# Nanobody variants against a Demequina YdhG-like protein

The site on this YdhG-like domain-containing protein from Demequina posed a problem of mixed chemistry. Its helices offered little hydrophobic surface, mainly a leucine and alanines among glutamines and arginines, and beside them lay a loop rich in acidic residues. A binder covering such a surface has to strip water from polar groups and supply suitable partners in its place.

Target sequence: MTHEEVERWMGHYDNPMKDVVQRIRQIILASDDRIEETIKWSTPTFTYKGNLASFFPKSTHHATLMFHEGALIPGTFRHLEGSGKEGRAMKIVSIAEAEERRDEINAIVQAWIAWKDGASTAS

Starting nanobody (VHH, 124 residues): QVQLQESGGGLVQAGGSLRLSCTTSGRTEGIFFMSWFRQAPGEEREFVGAILIKKGSTYYADSVKGRFTISRDNAKNTFYLQMNSLKTEDTAVYYCAASMRNNGSVTIPPKYYWGQGTQVTVSS

All structures and binding outcomes were computed rather than measured. Residues are numbered sequentially along each chain, without an antibody numbering scheme, and belong to the nanobody unless marked as the target's. Each variant was built on and compared with the current lead, initially the starting nanobody.

## 1. Phe33Val/Ser99Lys

Phe33 in CDR1 rested against target Leu29 and Ala30, while Ser99 in CDR3 grazed the same alanine. The predicted effect on affinity was strongly detrimental. No reliable binding pose emerged, so the loss of the ring could not be separated from the addition of a long, charged side chain.

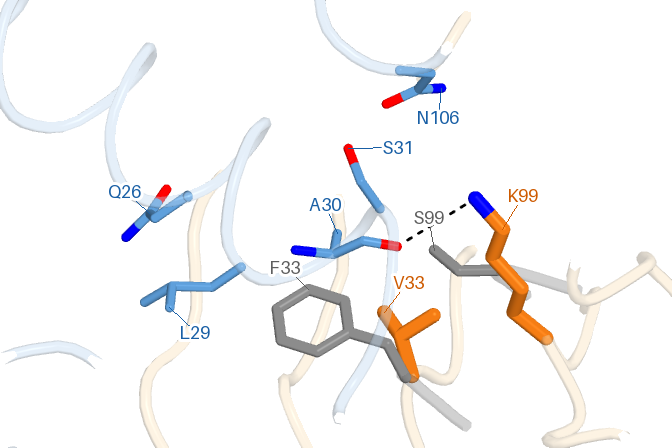
Phe33Val/Ser99Lys near target Leu29, Ala30 and Asn106, with old side chains in gray, new ones in orange and target residues in blue. In every panel, a dashed line is a polar contact in that particular model; some don't hold up in repeat predictions, and the text doesn't count them.

## 2. Tyr59Glu

Tyr59 in CDR2 lay against target His3, Arg25 and Leu29. The modelled effect of Tyr59Glu on binding was sharply negative, and the nanobody could not be placed with confidence. Glutamate probably gave up the ring's packing while bringing a charge into a partly hydrophobic spot.

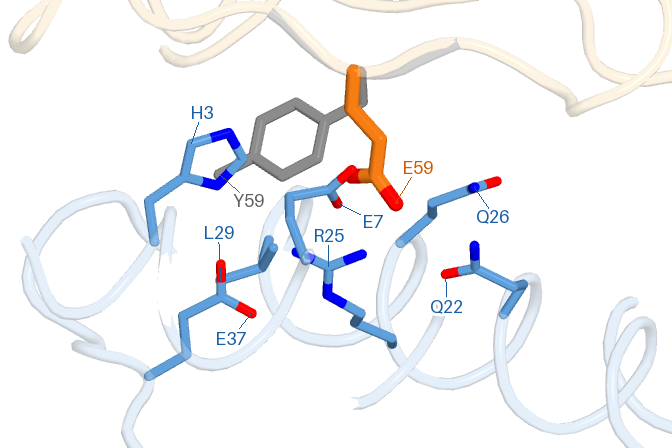
Tyr59Glu laid onto the earlier pose, near target His3, Arg25, Gln26 and Leu29.

## 3. Arg101Gln/Ser105Ile

In CDR3, Arg101 formed a salt bridge with target Asp33, and Ser105 brushed target Gln110. In our computational screen, Arg101Gln/Ser105Ile was predicted to weaken binding greatly. There was no dependable pose to inspect. Losing a positive charge beside the acidic loop was a plausible cause, although the isoleucine may have contributed.

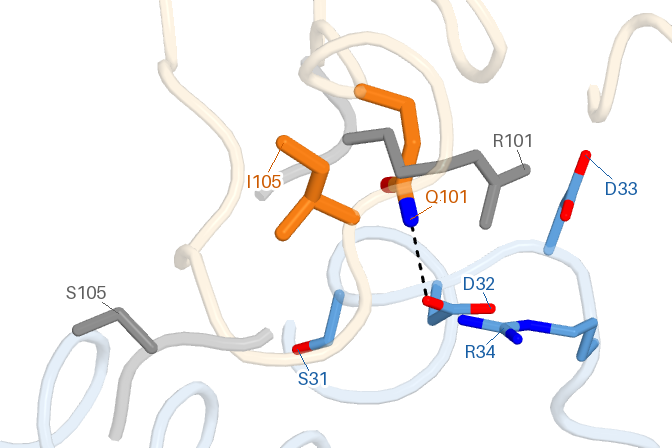
Arg101Gln/Ser105Ile with the target loop from Ser31 to Arg34.

## 4. Val106Ile/Tyr112Val

Val106 and Tyr112, both in CDR3, packed against target Ala111 and Arg102, respectively. The expected effect on affinity was severely detrimental, and the binding geometry became uncertain. Valine may have been too short to cover the arginine, or isoleucine too bulky beside the alanine.

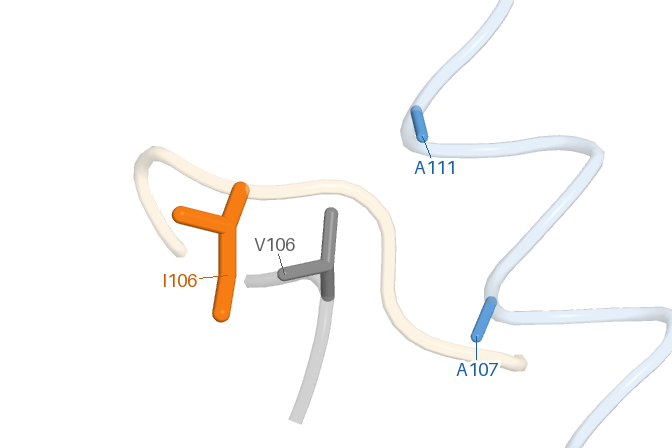
Val106Ile laid onto the earlier pose, beside target Ala107 and Ala111.

## 5. Phe32His/Arg101Gln

Phe32 in CDR1 lay along target Ala30, Ser31, Asp32 and Asp33, the last of which also paired with Arg101. The computed effect of the two mutations on binding was strongly negative. No convincing complex was obtained, perhaps because packing and charge pairing on the same loop were disturbed together.

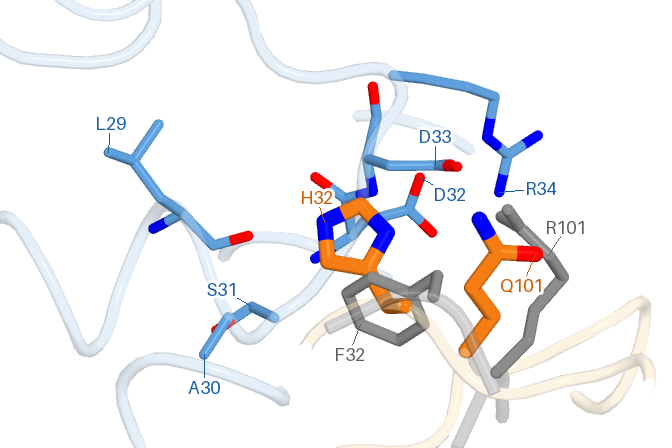
Phe32His/Arg101Gln laid onto the earlier pose, along target Leu29 to Arg34.

## 6. Ser57Gln/Pro110Gly

Ser57 in CDR2 touched target His3, whereas Pro110 in CDR3 had no consistent partner. Ser57Gln/Pro110Gly was predicted to strengthen binding, and this variant became the current lead.

Gln57 stayed against the histidine, and the Gly110 backbone hydrogen-bonded to target Arg102 and Asn106. Nearby, Pro109 settled against target Gln110 and Tyr112 gained a hydrogen bond to target Arg23, while framework Asp62 lost its salt bridge with target Lys18. Replacing proline with glycine frees a backbone NH and relaxes the chain, which may have let CDR3 fit the helix. Neither mutation was tested alone, however.

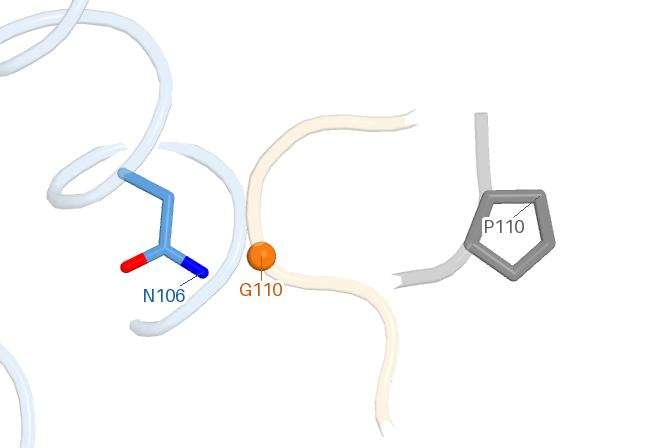
Pro110Gly beside target Asn106, with the old binder laid onto the new pose.

## 7. Phe32Asp

This mutation replaced the CDR1 ring that covered target Ala30 through Asp33. Its predicted effect on affinity was highly detrimental. The pose shifted, and the new aspartate kept contact with target Ala30 while pairing with target Arg102. Phe33 left target Leu29, and Lys55 lost its salt bridge with target Glu36. The acidic loop probably repelled a carboxylate where it had accommodated a neutral ring.

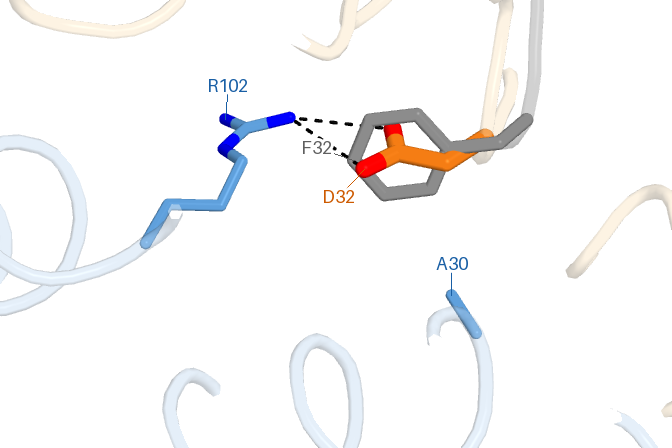
Phe32Asp with target Ala30 and Arg102, the old binder laid onto the new pose.

## 8. Arg101Gln/Pro109Glu

Within CDR3, Arg101 paired with target Asp33 and Pro109 leaned on target Gln110. The modelled effect of Arg101Gln/Pro109Glu on binding was heavily negative, with no trustworthy pose. Both mutations made CDR3 more negative, which probably suited the nearby acidic surface poorly.

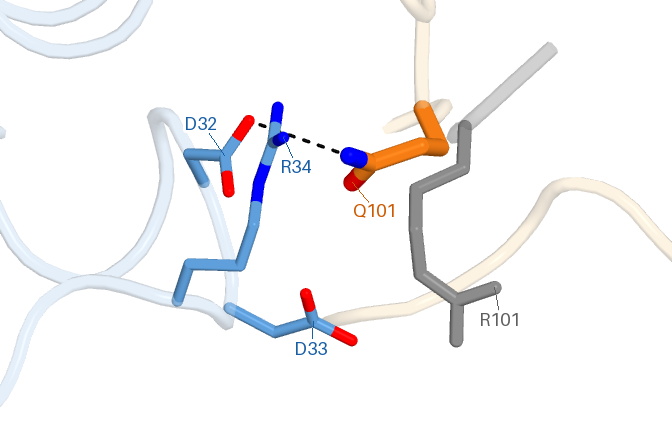
Arg101Gln beside target Asp32, Asp33 and Arg34.

## 9. Leu52Phe

Leu52 in CDR2 made only glancing contact with target Asp33. In the screen, Leu52Phe was predicted to weaken binding. The new ring reached target Leu29, but Phe33 lost that same residue and Phe32 lost target Ser31. Despite polar contacts gained elsewhere, the larger side chain seemed to compete with CDR1 for space.

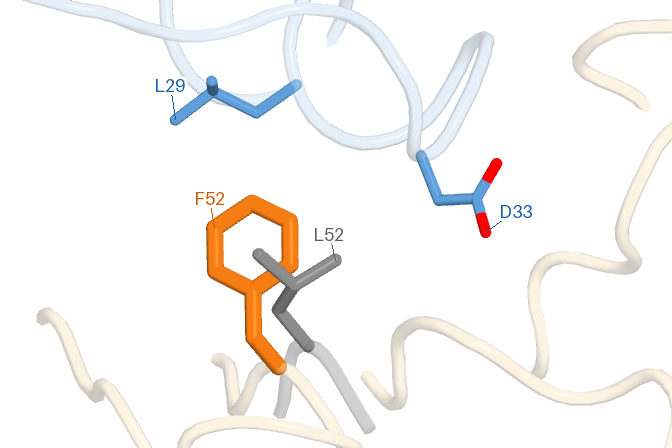
Leu52Phe with target Leu29 and Asp33.

## 10. Lys54His

Lys54 in CDR2 sat just within reach of target Asp33. The computed effect of Lys54His on affinity was strongly detrimental. Histidine made equally marginal contact, while framework Phe37 and Tyr112 lost their hold on target Arg23 and other contacts formed. The local contacts did not explain so large a drop, but a mostly neutral histidine may have forfeited longer-range attraction to the acidic loop.

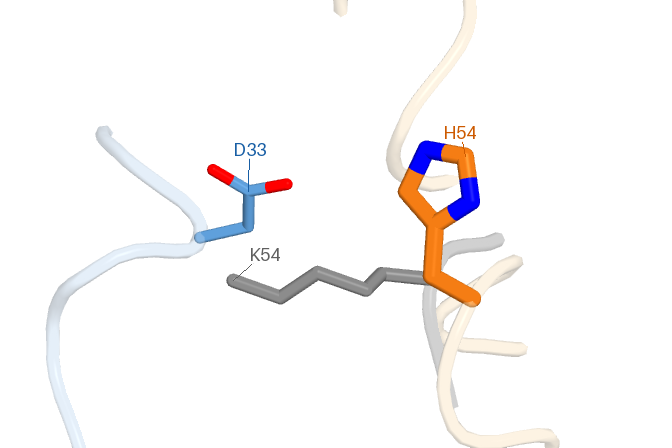
Lys54His beside target Asp33.

## 11. Ser99Lys/Tyr112Asp

Ser99 lightly touched target Ala30, while Tyr112 hydrogen-bonded to target Arg23 and lay against target Arg102. The expected effect of this CDR3 pair on binding was sharply negative. Asp112 formed a salt bridge with target Arg102, but Lys99 only skimmed target Ala30 and Asn106. Gly110 lost its bond to that arginine, and Phe33 and Pro109 lost packing. The new charge pair apparently could not repay the disrupted fit.

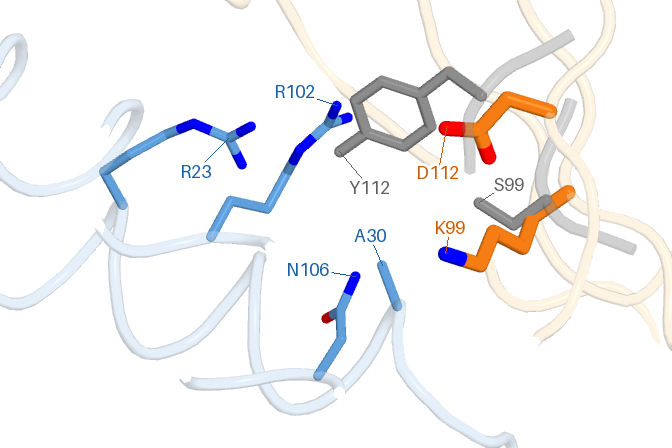
Ser99Lys/Tyr112Asp among target Arg23, Ala30, Arg102 and Asn106.

## 12. Phe33Tyr/Ser99Asp

Phe33 covered target Leu29 and Ala30, with Ser99 at the edge of that patch. Phe33Tyr/Ser99Asp was predicted to weaken binding severely, and no well-defined complex resulted. A hydroxyl or a carboxylate may have been costly to bury against these nonpolar residues.

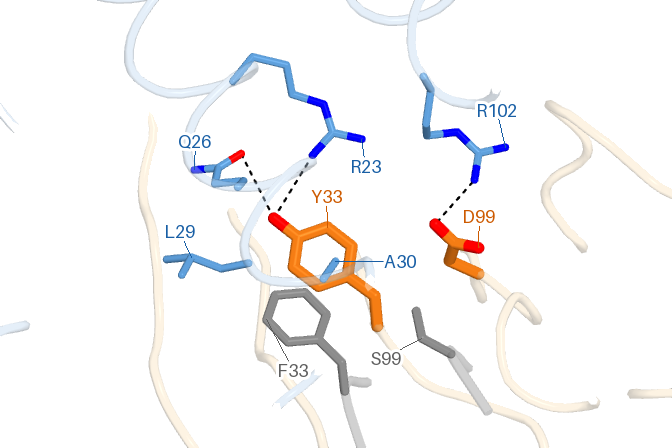
Phe33Tyr/Ser99Asp near target Gln26, Leu29, Ala30 and Arg102.

## 13. Phe33Val/Lys54Arg

Phe33 sat on target Leu29 and Ala30, and Lys54 scarcely reached target Asp33. The predicted effect on affinity was beneficial, and both mutations were carried into the current lead.

Arg54 formed a salt bridge with target Asp33 and a hydrogen bond to its backbone, while Lys55 bonded to the backbone of target Asp33 and Ile35. Val33 retained target Ala30, and Leu52 took over target Leu29. Some contacts were lost, including the bond from Tyr112 to target Arg23. Arginine's reach and hydrogen-bonding capacity probably helped secure the loop, though its contribution was not isolated. Phe33Val had also been in variant 1, so its fate appeared to depend on the accompanying residues.

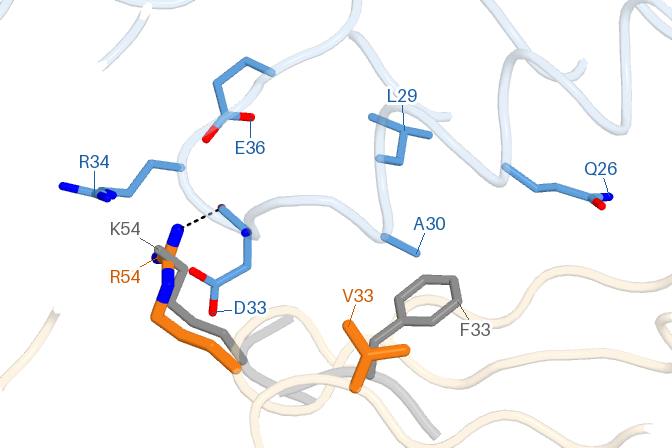
Phe33Val/Lys54Arg with target Leu29, Ala30, Asp33 and Glu36.

## 14. Val33Ile/Asn103Ser

Val33 contacted target Ala30, while Asn103 in CDR3 had no persistent contact with the target. The computed effect of Val33Ile/Asn103Ser on binding was strongly negative. No credible pose was available, and the earlier contacts did not explain why such modest changes cost so much.

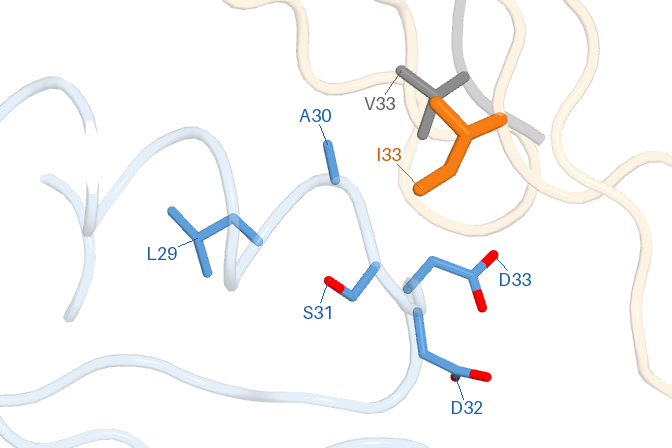
Val33Ile beside target Leu29 to Asp33.

## 15. Tyr59Gln

In the current lead, Tyr59 hydrogen-bonded to target His3 and packed against it and target Arg25, Gln26 and Leu29. In our screen, Tyr59Gln was predicted to strengthen binding, and the variant became the current lead.

Gln59 lay against target Gln26 and hydrogen-bonded to its backbone, and Tyr112 gained a hydrogen bond to target Arg102. In the framework, Phe47 left target Gln26, Lys65 lost its salt bridge with target Glu7, and Asp62 approached the like-charged target Asp19. The contrast with Tyr59Glu, although made in an earlier background, suggested that a neutral amide mattered: glutamine can donate a hydrogen bond to a backbone carbonyl, whereas the similarly sized glutamate cannot.

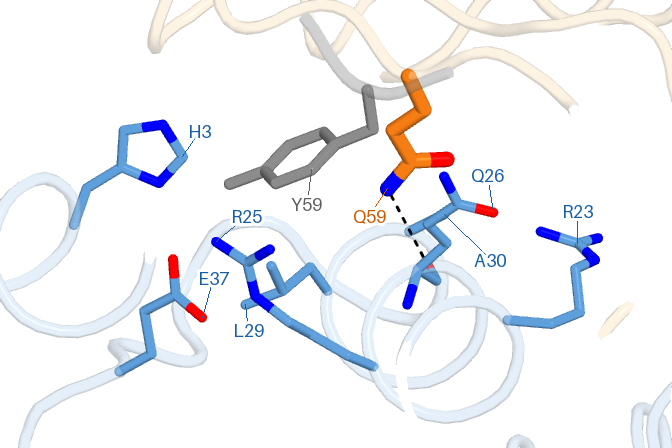
Tyr59Gln among target His3, Arg25, Gln26 and Leu29.

## 16. Gln59Leu/Arg101Ser

Gln59 bonded to the backbone of target Gln26, and Arg101 paired with target Asp32 and Asp33 while lying near the positive target Arg34. The expected effect on affinity was severely detrimental, leaving the pose unresolved. Leucine cannot make the side-chain hydrogen bond and serine cannot form salt bridges, so either loss may have been responsible.

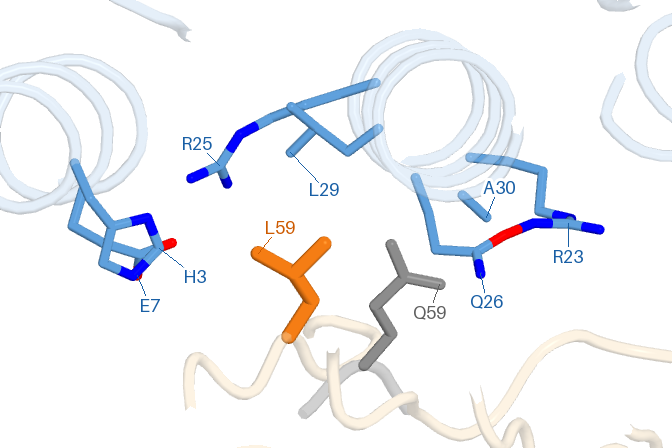
Gln59Leu near target His3, Arg25, Gln26 and Leu29.

## 17. Pro109Ser

Pro109 in CDR3 nestled against target Asn106, Ala107 and Gln110. The modelled effect of Pro109Ser on binding was negative. Serine made no lasting contact, and Arg101 lost its salt bridge with target Asp32. The proline ring probably supplied both a packing surface and a restraint on the shape of CDR3.

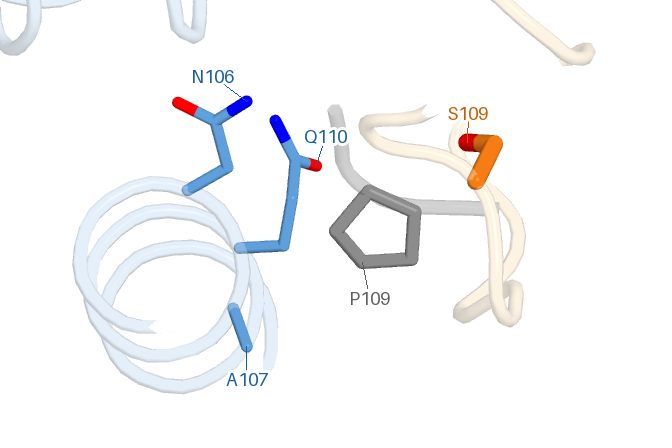
Pro109Ser with target Asn106, Ala107 and Gln110.

## 18. Gly104Asp/Gly110Lys

In CDR3, Gly104 grazed target Arg34, and the Gly110 backbone bonded to target Arg102 and Asn106. Gly104Asp/Gly110Lys was predicted to weaken binding greatly. Asp104 found no stable partner, and Lys110 made only faint contacts in place of the backbone bonds. Pro109 also lost target Asn106, and Arg101 lost target Asp32. One or both glycines may have allowed a close fit that larger residues prevented.

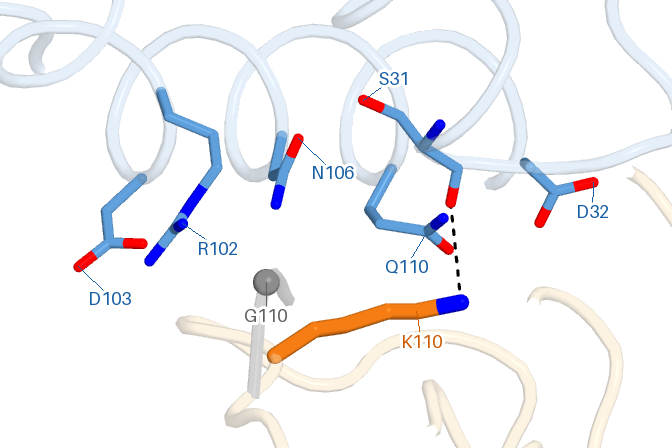
Gly110Lys near target Asp32, Arg102, Asp103 and Asn106.

## The final design

Variant 15 ranked highest overall, with predicted binding far better than that of the starting nanobody. It carried Phe33Val/Lys54Arg/Ser57Gln/Tyr59Gln/Pro110Gly, and its interface was modelled with confidence.

Final sequence: QVQLQESGGGLVQAGGSLRLSCTTSGRTEGIFVMSWFRQAPGEEREFVGAILIRKGQTQYADSVKGRFTISRDNAKNTFYLQMNSLKTEDTAVYYCAASMRNNGSVTIPGKYYWGQGTQVTVSS

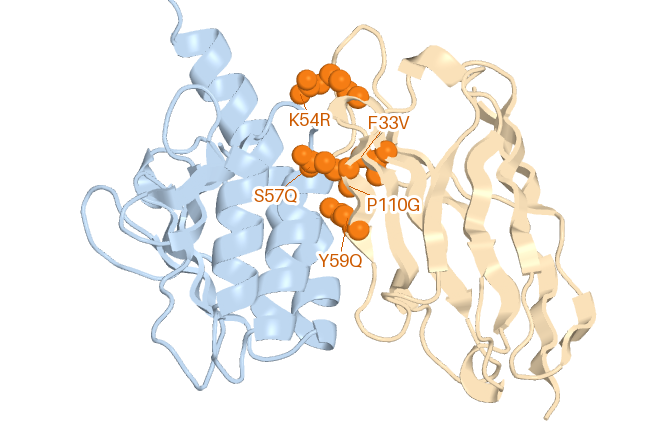
The final complex, with the target in pale blue, the nanobody in pale orange and side chains that differ from the start as orange spheres.

## What this target wants from a binder

At the target's acidic stretch of Asp32, Asp33 and Glu36, the predictions favored long, positive side chains. Arg54, Lys55 and Arg101 supplied these, with the neutral ring of Phe32 lying along the loop. Every variant lacking Arg101 ranked far lower, although each carried a second mutation.

On the target helix bearing Gln26, Leu29 and Ala30, they favored a neutral hydrogen-bond donor at binder position 59 and moderately sized hydrophobic residues, Leu52 and, in the company of Arg54, Val33. Along target Arg102 to Gln110, they favored a close-fitting CDR3, with Pro109 for packing, Gly110 for backbone hydrogen bonds and the Tyr112 ring against the arginine.

Single mutations argued against acidic residues at binder positions 32 and 59, histidine at 54, an aromatic ring at 52 and serine at 109. Paired mutations argued, less directly, against charge at 99 and against replacing Gly110 or Tyr112. A new salt bridge was not enough to improve predicted binding when existing packing and polar contacts were lost along with it.